A minibinder against a HypC/HybG/HupF family hydrogenase formation chaperone

The target, a chaperone of this family from the TACK group: MCWGVPGKVVKVEGYSAIVDFGGGSKREVLLVVDDVKEGDFVVVHAGAAIEKIGRDELEELMGYYVEMADDPETKERIKEVMKEWLER

The starting design, a 73-residue minibinder: SMEALLRQIGRGILRAVARAKSIDMATRVYNMGISVVNNVAAENAGSPRIKKLAREIKAQILRAYEKRLRELQ

Structure prediction before any mutation:
Amino acid sequence: MCWGVPGKVVKVEGYSAIVDFGGGSKREVLLVVDDVKEGDFVVVHAGAAIEKIGRDELEELMGYYVEMADDPETKERIKEVMKEWLER
Amino acid sequence: SMEALLRQIGRGILRAVARAKSIDMATRVYNMGISVVNNVAAENAGSPRIKKLAREIKAQILRAYEKRLRELQ
């Protein structure tokens, strides 16, 4: 199964969106799914938002990335991003 | 599967190209779309099947782009 990287949609520009990947890391991605709105969470692969995800799925996916991280600092950064996105 | 993902990406790009309301917008979508397909192909360099599919999808995107440019002139 190919997992993409989760992100929070900051701005939508029709065919593309600016996505925050945590810690202020923002990139423009192509939208290949419909009905993406500011504040939505998406999964990004190869520069395209391929799926909209809900809060439960976001939590599950980010938990997976915490488990995959090699070091405690990276785990803690991911957990902090989760808190920011899920509490706001 | 990666083939299914690449086909999904291709369909999304084709729709975005067809919906572009200006030549500038169509060109930006085209360039971003080709880059995405190239990234998938690079991630799967060991798969002749994925490489062939990527080439086919890029040809489809180019044709859709050329068509959209004609519509917008």

The site combined strands and loops. Target Tyr15, Leu30, Ala48 and Ile50 offered nonpolar surface, His45 and Asp34 offered polar side chains, and the backbone was available for hydrogen bonds at Val32, Ala46 and Ile50. The binder lay against this surface with its first two helices.

Each mutant was made from the best design so far and compared with it. The structures, and every judgment of whether a mutation helped, hurt or left binding alone, were computed rather than measured.

The first mutant combined binder Arg15 to Ser with Asn39 to Leu. The old side chains hydrogen-bonded to the target backbone, at Val32 and Ala46 respectively. By the model, this mutant was less likely to bind. Ser15 made no lasting contact, Leu39 rested on target Ala46 without the hydrogen bond, and binder Val36 lost target Leu30. Giving up the backbone bonds probably mattered, though the two mutations could not be separated.

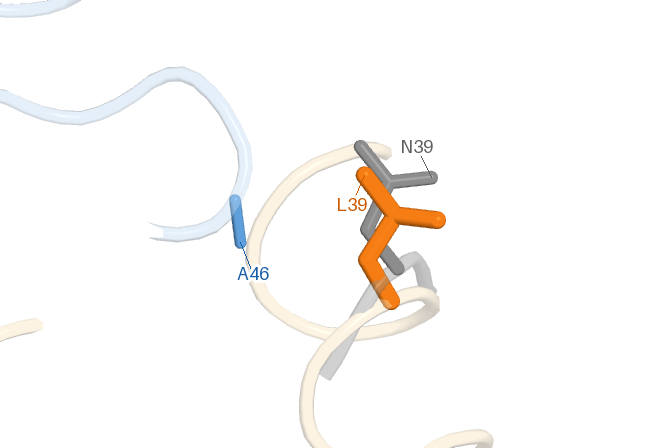
Binder Asn39 to Leu beside target Ala46, with the old side chain gray, the new one orange and the target blue. These views use one predicted model apiece and draw its polar contacts as dashes; the description keeps to bonds found in a majority of the models.

Next came Gln8 to Asp with Arg19 to Lys, both on the binder's first helix. Gln8 had hydrogen-bonded to the backbone of target Ile50, and Arg19 had formed a salt bridge with target Asp34. The predicted chance of binding fell. Neither replacement held a steady contact, perhaps for lack of reach, since both are shorter. Keeping a positive charge was not enough to keep the salt bridge.

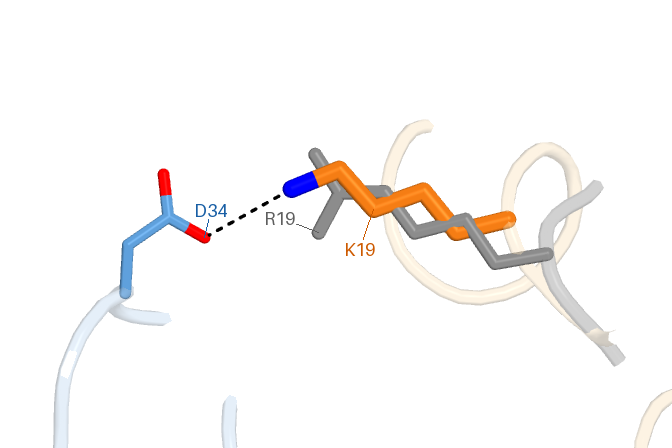
Binder Arg19 to Lys, with target Asp34.

Binder Arg15 to Asn was paired with Glu43 to Gln, altering the hydrogen-bond partners of the target's Val32 backbone and His45. The model rated the pair less likely to bind. It could not place the binder with confidence, so the idea that these polar anchors had been weakened remained an inference.

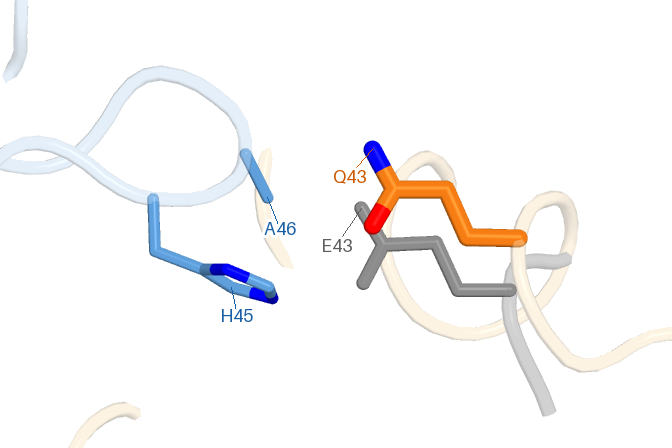
Binder Glu43 to Gln, with target His45 and Ala46.

Val40 to Pro changed a residue in the binder's second helix that only grazed target His45 and Ala46. Binding became far less likely in the model, and no reliable pose emerged. With so little contact to lose, the likelier cause was the helix itself, because proline lacks the amide hydrogen that helical hydrogen bonding needs.

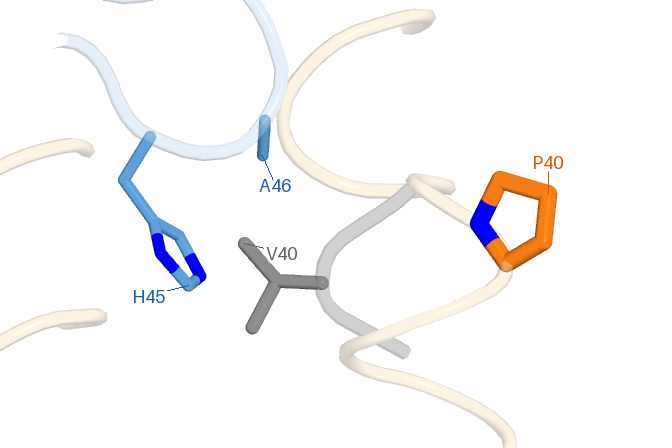
Binder Val40 to Pro, laid onto the earlier design's pose, with target His45 and Ala46.

One turn away, binder Val36 to Glu replaced a side chain nestled against target Leu30, Ala46, Gly47 and Ala48. This mutant was judged far less likely to bind, and its placement was uncertain. A carboxylate would presumably pay heavily for shedding water against such a close, largely nonpolar patch.

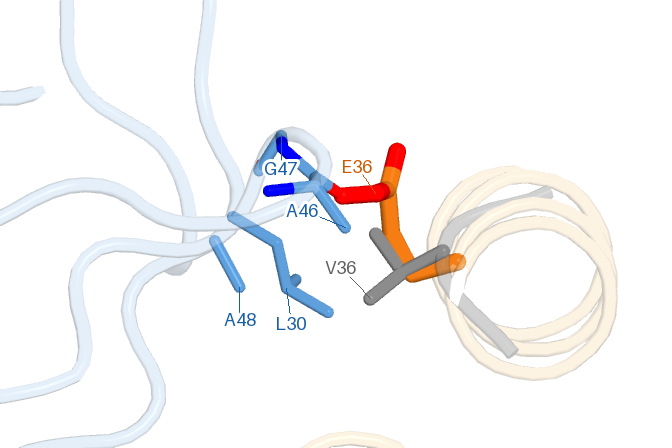
Binder Val36 to Glu among target Leu30, Ala46, Gly47 and Ala48.

Ala16 to Leu changed a residue on the binder's first helix that just brushed target Tyr15. The model found this mutant far more likely to bind, and it became the best design so far. Leu16 packed against both Tyr15 and Leu30 of the target, apparently filling hydrophobic space that a methyl group had left open. The mutation was carried forward.

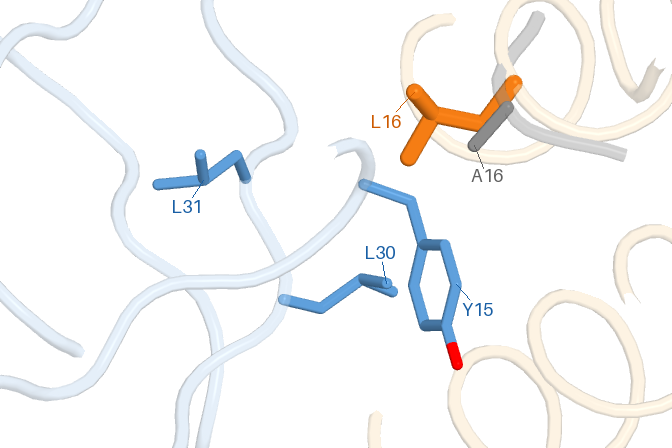
Binder Ala16 to Leu, with target Tyr15, Leu30 and Leu31.

On that background, binder Ile13 to Met altered another residue lying against target Leu30. Predicted binding became much less likely, with no trustworthy pose to inspect. Both side chains are hydrophobic, so the compact, branched shape of isoleucine may have been what counted.

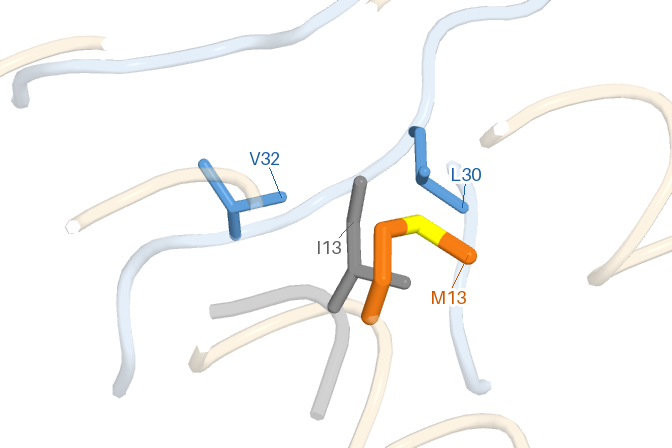
Binder Ile13 to Met, with target Leu30 and Val32.

Binder Leu5 to Phe and Gln8 to Arg were made together. Leu5 had sat against target His45 and Ile50, while Gln8 bonded to the backbone of that isoleucine. The result was far less likely to bind, by the model. Yet both replacements kept those contacts, and binder Met32 picked up target Val29, so the contacts did not explain the drop.

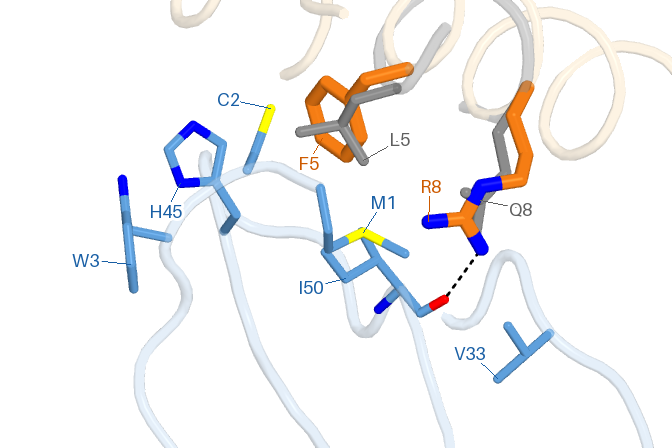
Binder Leu5 to Phe and Gln8 to Arg, with target residues including Trp3, His45 and Ile50.

At the binder's amino terminus, Ser1 to Asp changed a residue with no stable hold on the target. The modelled likelihood of binding went down. Asp1 made no steady contact either, leaving the cause unclear.

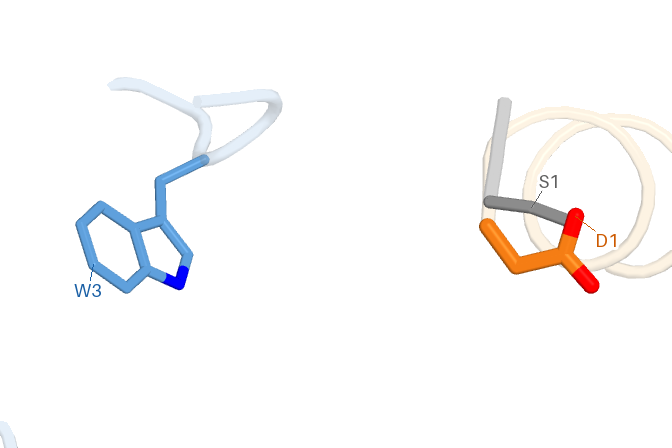
Binder Ser1 to Asp, with target Trp3.

Binder Met2 to Asn came with Arg28 to Glu. At this stage Met2 lightly touched target His45, and Arg28 leaned on target Tyr15. The model considered the mutant about as likely to bind, and it was not kept. Asn2 had no lasting contact, while the new glutamate still lay against the tyrosine. That contact may depend more on the side chain's methylene groups than on its charge.

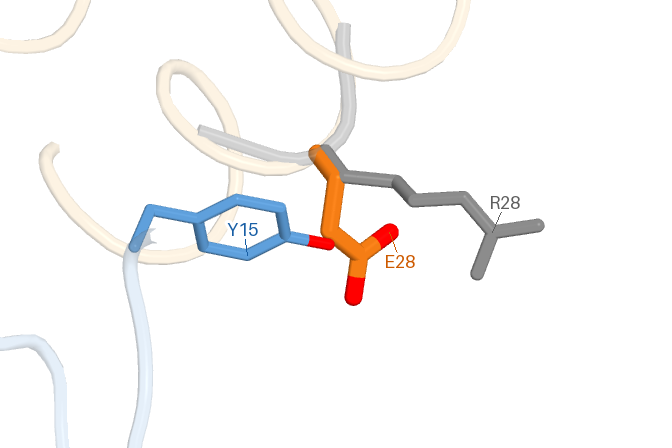
Binder Arg28 to Glu, with target Tyr15.

Binder Met2 to Phe was then tried alone, starting from the same glancing contact with target His45. It came out far less likely to bind in the model. Phe2 still only skimmed the histidine. Elsewhere, binder Met32 and Glu43 gained packing against target Val29 and His45 respectively, but binder Asn39 lost its hydrogen bond to the target's Ala46 backbone. The ring may have shifted how the binder sat.

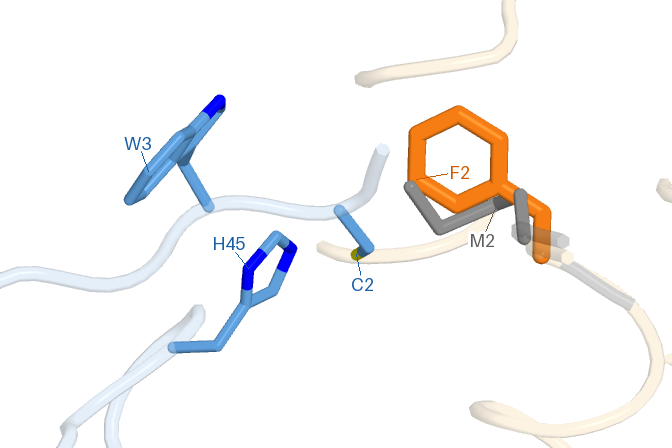
Binder Met2 to Phe, with target Cys2, Trp3 and His45.

Another mutant joined binder Ala4 to Gln with Met25 to Glu. Ala4 had no regular target partner, and Met25 rested on target Tyr15. Binding was predicted to be more likely, so both mutations joined Leu16 in the best design so far. Gln4 made no steady contact and Glu25 still rested on the tyrosine, so the contacts offered no explanation. Polar side chains may have suited these positions, but neither mutation could be credited alone.

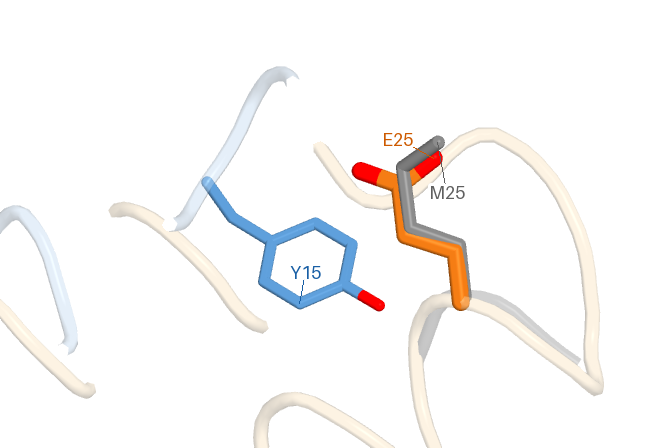
Binder Met25 to Glu, with target Tyr15.

Binder Leu16 to Met revisited the residue spanning target Tyr15 and Leu30. By the model, the methionine version was less likely to bind. It kept both partners and also reached target Leu31 and Val32. Touching more residues was no advantage here, possibly because leucine fitted more snugly and had less flexibility to lose.

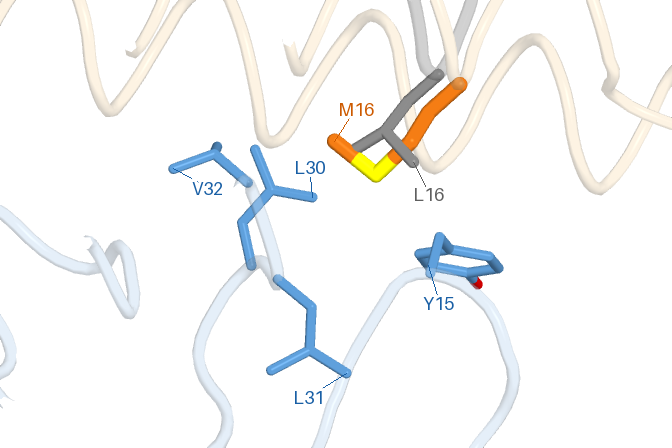
Binder Leu16 to Met, with target Tyr15, Leu30, Leu31 and Val32.

Binder Val29 to Gln changed another neighbor of target Tyr15. This lowered the computed likelihood of binding. Gln29 still met the ring, but the salt bridge between binder Arg19 and target Asp34 disappeared. A longer, polar side chain may have disturbed the packing around the tyrosine enough to affect that pair.

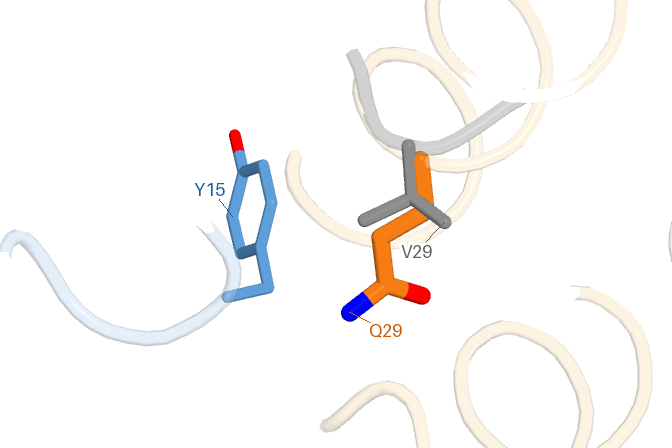
Binder Val29 to Gln, with target Tyr15.

Binder Ile9 to Phe and Glu25 to Val replaced residues lying against target Ile50 and Tyr15, respectively. The model judged binding far less likely and settled on no dependable pose. Crowding by the phenyl ring was plausible, as was a cost from valine's weaker preference for helices, but neither was tested alone.

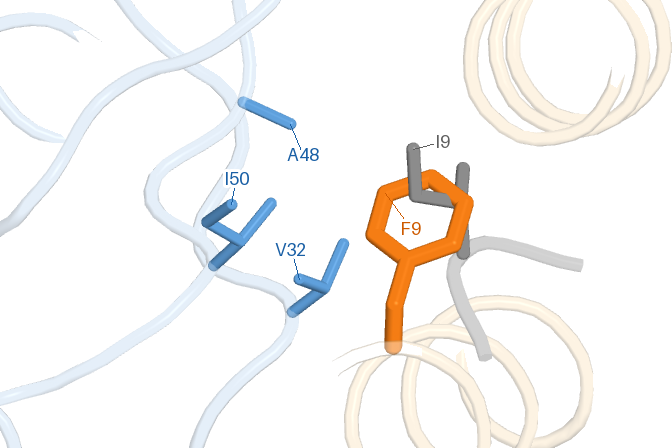
Binder Ile9 to Phe, with target Val32, Ala48 and Ile50.

Binder Leu5 to Phe was also combined with Val36 to Glu. Leu5 now touched target Trp3, His45 and Ile50, and Val36 covered target Ala46, Gly47 and Ala48. This mutant was far less likely to bind, according to the model. Phe5 retained only Ile50. Glu36 hydrogen-bonded to target His45 and the Gly47 backbone while touching Ala48, and binder Glu43 gained packing against the histidine. However, binder Gln8 and Asn39 lost their bonds to the target backbone, and binder Ile13 lost target Leu30. The new bonds seemed to come at the expense of the wider fit, and each mutation had already appeared in a mutant that fared badly.

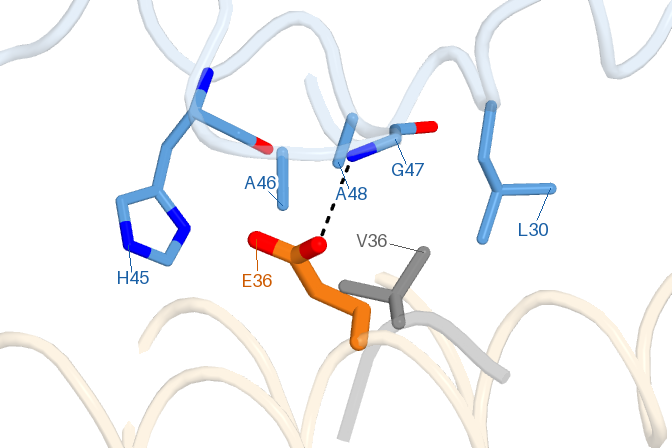
Binder Val36 to Glu, with target Leu30, His45, Ala46, Gly47 and Ala48.

The best design overall carried Ala4 to Gln, Ala16 to Leu and Met25 to Glu. By the model it was far more likely to bind than the start, and its interface was predicted with confidence.

Its sequence was: SMEQLLRQIGRGILRLVARAKSIDEATRVYNMGISVVNNVAAENAGSPRIKKLAREIKAQILRAYEKRLRELQ

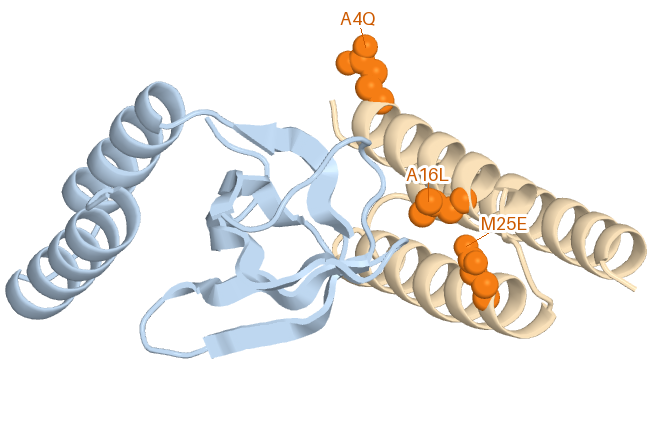
The final complex, with the target pale blue, the binder pale orange and the side chains that differ from the start as orange spheres.

The predictions favored a core of medium-sized aliphatic side chains on the binder: Leu5 and Ile9 against target Ile50, Ile13 against target Leu30, and Val36 against target Ala46 through Ala48. The clearest gain came from leucine at binder position 16, which spanned target Tyr15 and Leu30 and did better than alanine or methionine. Binder Val29 and the unmutated Met32 also packed against that tyrosine, while positions 25 and 28 kept their contact with it even as glutamate.

Around this core, the predictions favored keeping binder Gln8, Arg15 and Asn39 for the target backbone, Arg19 for target Asp34 and Glu43 for target His45, although these were only mutated in pairs. They argued against a carboxylate at binder position 36, proline at 40, methionine at 13, glutamine at 29 and aspartate at 1. Every mutant with phenylalanine at 2, 5 or 9 also fared far worse, though only position 2 was tested alone.